Mutating a minibinder against a Verrucomicrobiae glycosyltransferase

The target was a glycosyltransferase from Verrucomicrobiae, or possibly one domain of it.

Target sequence: MPETSDDQRALHARVVMMLKAPLEGYAKTRLASALGAPGAQDAYEELLKVLFDSLEDLPDMELRVSPKESLKWAQSMCRRPDWSVQWQGDGNLGERLERAARETLIHHSAVILIGADCPYIQPEDIAKAFAALETHEAVIGPARDGGYWLLGLKKPFPDLFTRMPWSTHQVFQETVHRLERMRVPYQRLRLLEDVDELDAWQRFQSHRSTD

Starting binder sequence: SEYEEALAEYKSLGGILNRIWVALATAKAELKRMPKSGEVERKMEIVNELTELHKKAYIAFKAYGDKKLAELQ

Structure prediction before any mutation:
């Protein structure tokens, strides 16, 4: 039997979740316009519970939290002893994402960045991202609002995070454009919805009431 | 170097752990979609076996990381 190289057999990827603490007035500010600040905080905590319950068996996940003062809270959110916590660091969103990818790739073959705004992520979505990275250099999960809920990378690509129009509907398209311009092979995952506004929140509640 | 070899083995063990978890997540998703039948019982046994395999792989991965890799830094 010919021997398989480590590159051909298994890919050691780590999932890194970018996580804001559910502090009143800090997260879900657009939702707060409709529900009030305490209501938006309660809604966000419910969304986090659903997401964390969905991913509770995922091994070796890192939570990168903001603000720095919420490290103990983030530690309390860990569902497994092999989950770890770190502060996101200073800078804008692009700088924080670039840092997370670069640091993770020192000891891992791939990084899978996810946000904490999508309650619909299932373990099989993460499994598909792992599988995609065995054959492609990147994987991206599009969000309904024009961003992404997942970006997975096998190499540091800092140009994916520099001067990106964050918080616009163009983020997914621009990310894909840059991957194609750099000739980076990538796979696309299914479309999911972040819950950041009243309509999305109401759709989320509707799904839970039908169950 | 000895560190580089240890890091490569750590990545190999982590990759095996990831692949077992992928199989487990996939089997669990299939189980949720199955209609009630005798196949449900067989799928549950597969899930149970993968769960035990994942636990063993995790123990090996963690022991290597906590012990061998950490000692070489």

All structures and binding effects described here were predicted by computation, not measured.

The first trial made the binder mutations p.Leu7Ile, p.Trp21Leu and p.Ala29His, all in helix 1. Leu7 had rested on target His107, and Ala29 on target Glu124. Trp21 had hydrogen-bonded to the backbone of target Asp57 while lying against the target's Leu58, Pro59, Pro123, Ile126, Ala127 and Phe130. When introduced together, the mutations greatly impaired predicted binding, and the starting design remained the incumbent, the best so far. No reliable complex emerged. Leucine has neither the breadth nor the ring NH of tryptophan and probably left this largely hydrophobic patch underfilled, though the other mutations may have contributed.

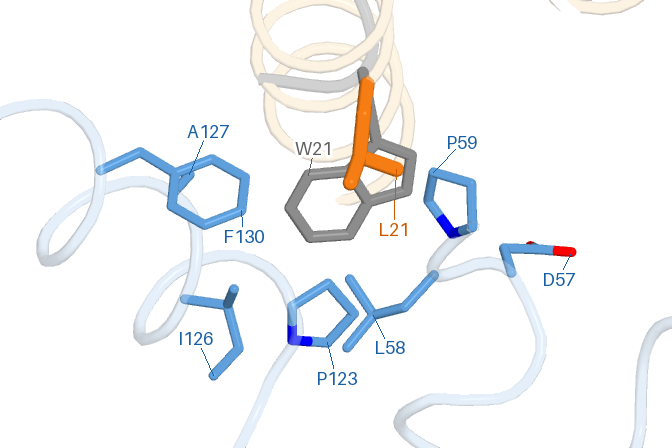
Binder mutation p.Trp21Leu, with the old side chain gray, the new one orange and target residues including Asp57, Pro59 and Phe130 blue. The close-ups each come from a single predicted structure, whose polar contacts are dashed; the text counts only contacts that most of the models share.

The second trial combined p.Gly15Phe, p.Asn18Leu and p.Val22Leu in helix 1. Gly15 had grazed target Ala10, Leu11 and His12. Asn18 had hydrogen-bonded to the backbone of target Ala13 and touched target Phe130, while Val22 had met target Ala127 and Phe130. Swapped into the incumbent, the set sharply weakened modelled binding. The binder could not be placed with confidence, perhaps because phenylalanine crowded a close approach or because leucine could not replace the asparagine's hydrogen bond.

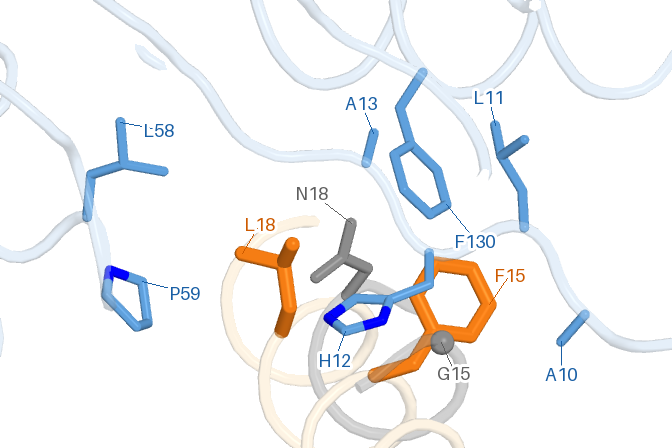
Binder mutations p.Asn18Leu and p.Gly15Phe beside target Ala10, His12, Ala13 and Phe130.

The third trial tested p.Gly14Glu alone, at a helix 1 glycine that had brushed target His12. With this mutation in place, the binder was predicted to bind far worse. It had no dependable bound position, which suggested that the helix passed too near the target to accommodate a long, charged side chain there.

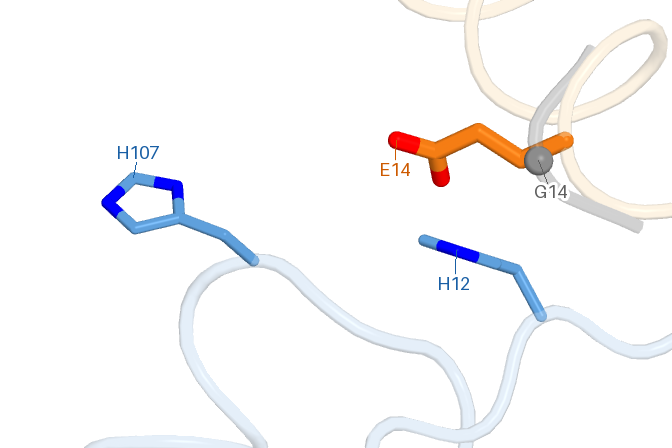
Binder mutation p.Gly14Glu beside target His12 and His107.

The fourth trial brought p.Ile16Leu and p.Trp21Ser to helix 1 and p.Phe61Tyr to helix 2. Ile16 had skimmed target Ala10, Trp21 had covered the hydrophobic patch, and Phe61 had leaned on target His12. The computed effect was much weaker binding. No convincing complex formed. Serine would leave most of the patch bare, making the loss of tryptophan the leading suspect, although it was not tested alone.

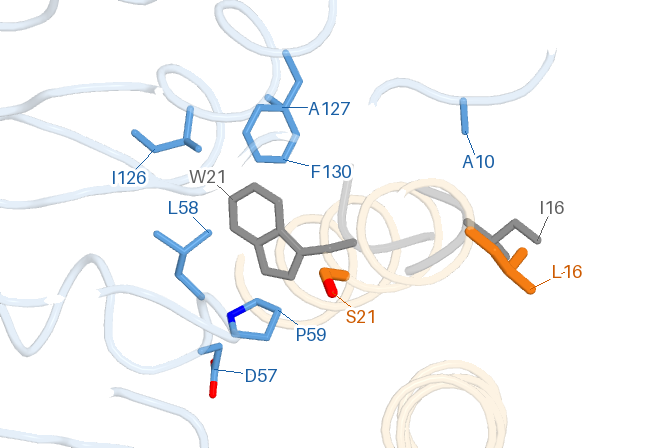
Binder mutations p.Trp21Ser and p.Ile16Leu with target Ala10, Asp57, Pro59 and Phe130.

The fifth trial joined p.Tyr3Phe and p.Lys11Leu in helix 1 with p.Phe61Tyr. Tyr3 had hydrogen-bonded to target His107, Lys11 had lain along target His107 and His108, and Phe61 had touched target His12. When introduced into this binder, the mutations impaired predicted binding. Phe3 made no lasting contact, Leu11 turned to target His12, and Tyr61 only grazed target His12 and Asp60. Binder Tyr10 also lost its packing against target His12. A looser hold on these histidines was a plausible cause.

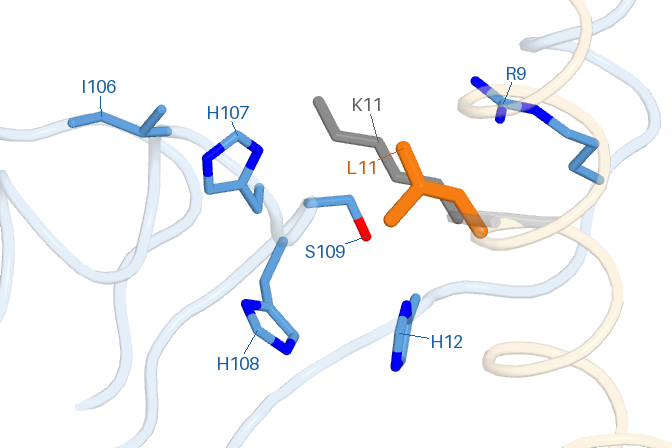
Binder mutation p.Lys11Leu among target His12, His107 and His108.

The sixth trial made p.Ser37Gly in the loop between the binder's helices, where serine had no stable target contact. Swapped into the incumbent, it boosted predicted binding and was carried forward. Gly37 did not engage the target either, so contacts did not explain the gain. Glycine may have eased the turn, since it tolerates backbone angles that other residues resist.

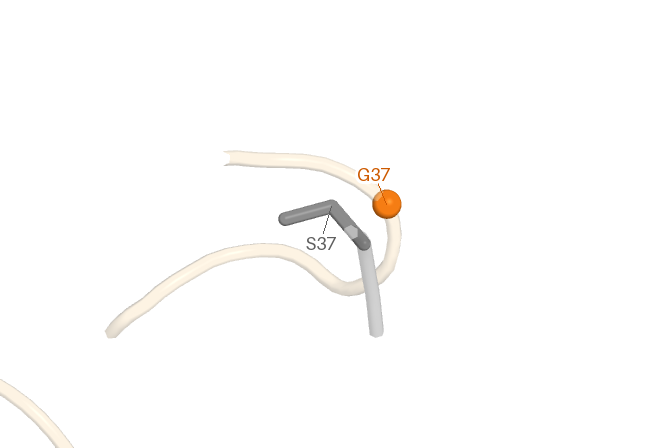
Binder mutation p.Ser37Gly, with no target residue near enough to draw.

The seventh trial made p.Lys11Glu, p.Arg19Ser and p.Lys28Phe along helix 1. Lys11 had contacted target His107 and His108. Arg19 had touched target Ala10 and formed a salt bridge with target Glu134, and Lys28 had formed one with target Asp57. With these mutations in place, the binder was expected to bind far worse. Its placement became uncertain. Removing positive charges that faced acidic residues, while adding a negative one, probably spoiled the electrostatic match.

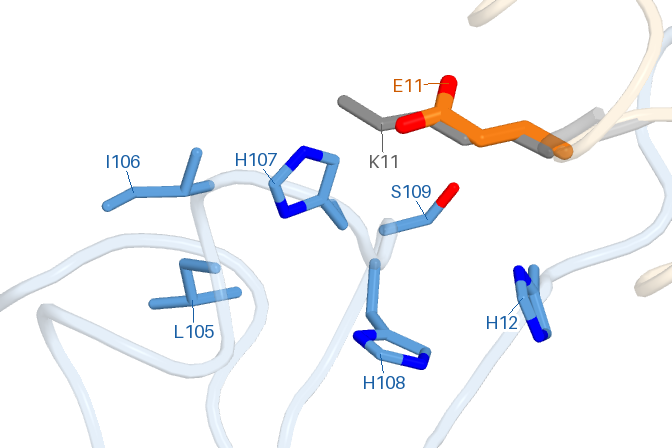
Binder mutation p.Lys11Glu, overlaid on the earlier design's pose, near target His12, His107 and His108.

The eighth trial tested p.Lys11Gln, replacing the same lysine beside target His107 and His108. The predicted effect was that binding became neither clearly stronger nor weaker, and the incumbent stayed. Gln11 still lay against target His107 and hydrogen-bonded to its backbone. A long, neutral polar side chain apparently served about as well as a positive one.

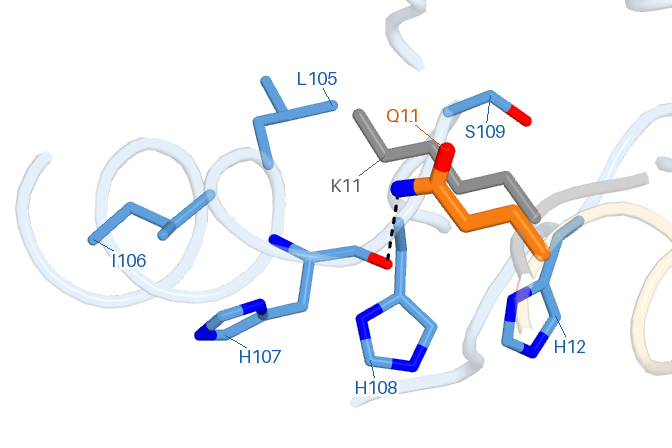
Binder mutation p.Lys11Gln near target His107 and His108.

The ninth trial combined p.Leu7Glu, p.Arg19Leu and p.Arg33Ser in helix 1. Leu7 had rested on target His107, Arg19 had touched target Ala10 and paired with target Glu134, and Arg33 had paired with target Glu124. When introduced together, they weakened modelled binding. Glu7 hydrogen-bonded to target His107, but binder Tyr3 lost its own bond to that histidine. Leu19 kept only the contact with target Ala10, and Ser33 had no steady partner. The missing salt bridges may well have accounted for part of the decline.

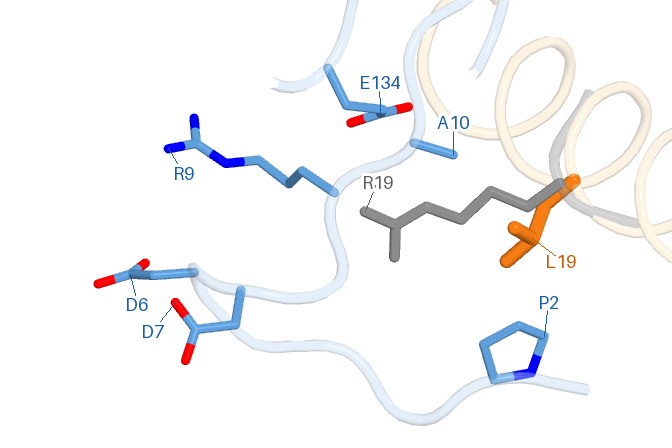
Binder mutation p.Arg19Leu with target Arg9, Ala10 and Glu134.

The tenth trial placed p.Ala60Pro in helix 2, where alanine had made no persistent target contact. Swapped into the incumbent, it improved predicted binding and was kept alongside p.Ser37Gly. Pro60 also stayed out of the interface, but binder Tyr10 gained hydrogen bonds to target Arg14 and His108 and settled against the latter. Proline usually disrupts helices, yet here a distortion may have adjusted how the binder met the target.

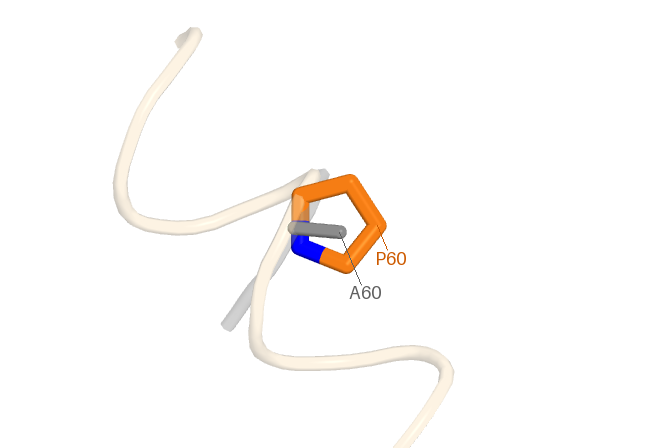
Binder mutation p.Ala60Pro, with no target residue close enough to show.

The eleventh trial tested p.Leu69Tyr near the end of helix 2, where leucine had no consistent target contact. With this mutation in place, the binder was predicted to bind worse. Tyr69 found no steady partner. Binder Lys62 gained contacts with target Pro81 and Asp82, while binder Tyr10 lost its bond to target Arg14. These mixed, indirect changes gave no clear explanation.

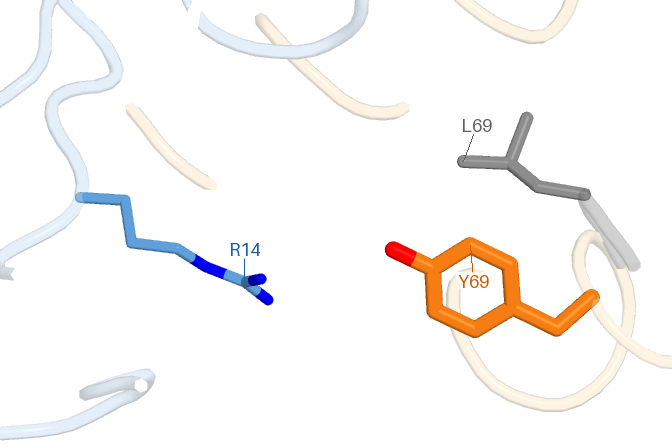
Binder mutation p.Leu69Tyr and target Arg14, with the old binder overlaid on the new pose.

The twelfth trial made p.Tyr10Ser, p.Asn18Ser and p.Arg19Asn in helix 1. Tyr10 had lain against target His12 and His108 and bonded to target Arg14 and His108. Asn18 had engaged target Ala13 and Phe130, and Arg19 target Ala10 and Glu134. The expected effect was far weaker binding. Ser10 lost its hold, Ser18 kept only target Phe130, and Asn19 merely brushed target Leu11. The binder shifted, gaining a salt bridge from its Lys55 to target Asp57 as its Tyr3 and Leu7 left target His107 and its Lys11 left target His108. The shorter side chains probably could not reach the partners that had held the helix in position.

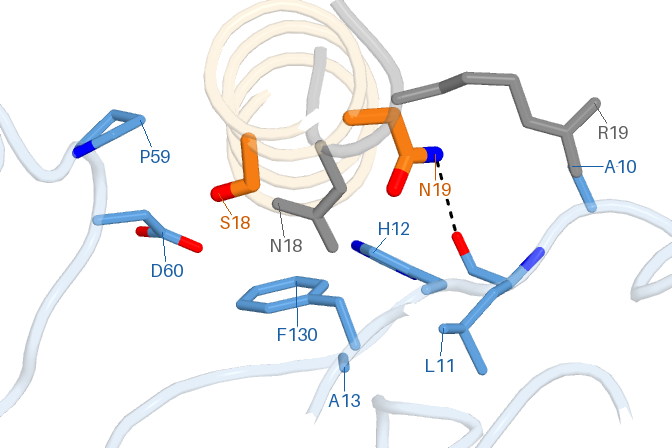
Binder mutations p.Asn18Ser and p.Arg19Asn with target Ala10, Leu11, Ala13 and Phe130.

The thirteenth trial tested p.Leu17Met at a helix 1 leucine that had rested on target Pro59. When introduced into this binder, it had little effect on predicted binding and was not kept. Met17 preserved that contact, as might be expected of a similarly sized hydrophobic residue. Binder Tyr10 lost its hydrogen bonds to target Arg14 and His108, suggesting that they were not decisive.

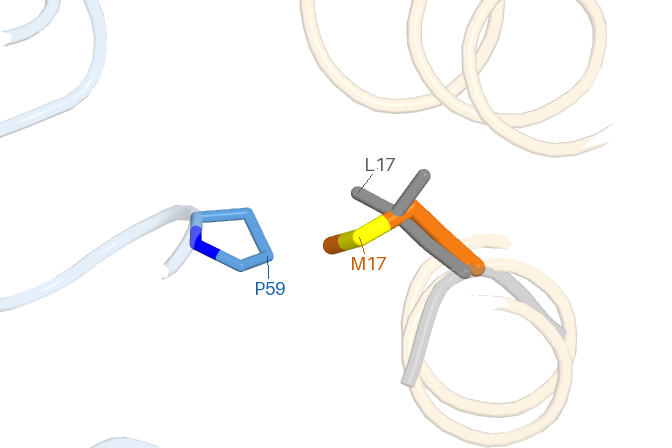
Binder mutation p.Leu17Met beside target Pro59.

The fourteenth trial combined p.Asn18Lys, p.Lys28Glu and p.Arg33Lys in helix 1. Asn18 had bonded to the backbone of target Ala13 and touched target Phe130, Lys28 had paired with target Asp57, and Arg33 by then only grazed target Glu124. Swapped into the incumbent, the set severely impaired computed binding. No trustworthy arrangement was found. Lys18 may have fitted poorly in the asparagine's place, and Glu28 may have repelled target Asp57, but their effects could not be separated.

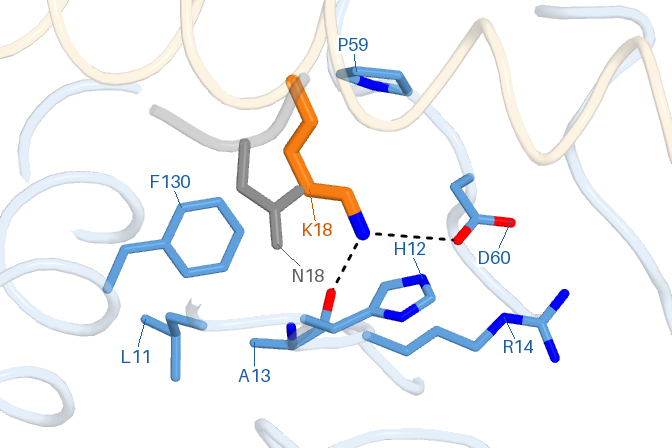
Binder mutation p.Asn18Lys near target Ala13, Arg14 and Phe130.

The fifteenth trial made p.Ile20Val in helix 1 with p.Val40Ala and p.Tyr58Phe in helix 2. Only Tyr58 had held a steady contact, against target Asp82. With these mutations in place, the binder was predicted to bind better and became the incumbent. Val20 and Ala40 stayed off the interface, while Phe58 lay against target Pro59 and Asp60. Binder Lys55 reached target Arg80, and binder Ile59 met target Pro81 and Asp82. Contacts from binder Tyr10, Leu17 and Phe61 to target Arg14, Pro59 and Asp60, respectively, disappeared. Losing the hydroxyl may have let the ring settle on the proline and reseat helix 2, though the other mutations could have shared the credit.

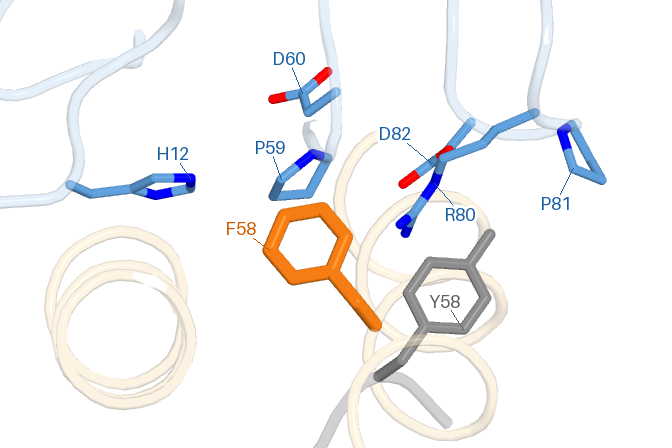
Binder mutation p.Tyr58Phe with target Pro59, Asp60, Pro81 and Asp82.

That incumbent was the best design overall. It carried p.Ile20Val, p.Ser37Gly, p.Val40Ala, p.Tyr58Phe and p.Ala60Pro, and its predicted binding was far better than the starting design's, with a confidently modelled interface.

Final binder sequence: SEYEEALAEYKSLGGILNRVWVALATAKAELKRMPKGGEAERKMEIVNELTELHKKAFIPFKAYGDKKLAELQ

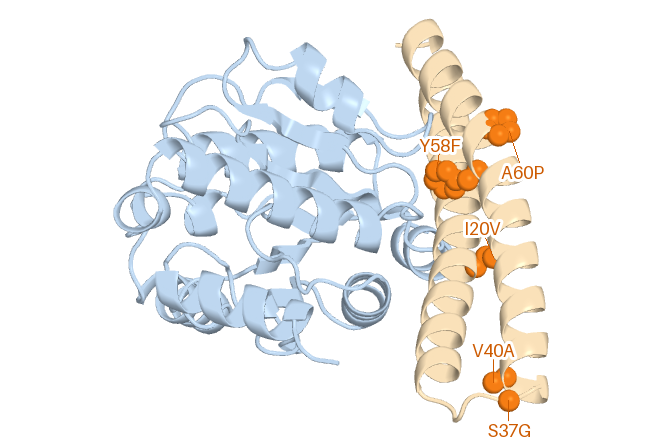
The whole final complex, with the target pale blue, the binder pale orange and side chains that differ from the start as orange spheres.

For this target, the predictions favored preserving the binding face of helix 1, although much of the evidence came from combined mutations. That meant a broad, hydrogen-bonding tryptophan at binder position 21, with valine at 22, on the hydrophobic patch, an asparagine amide at 18 for the backbone of target Ala13, and arginine at 19 opposite target Glu134. The target's histidines were best served by binder tyrosines at 3 and 10, leucine at 7, lysine or glutamine at 11, and phenylalanine at 61. The favored design also set a nonpolar ring at 58 against target Pro59 and, away from the interface, had glycine at 37 and proline at 60. The predictions disfavored glutamate at binder position 14 and tyrosine at 69, as well as combinations that enlarged binder Gly15, replaced Trp21 or Asn18, or removed positive charges facing the target's acidic residues.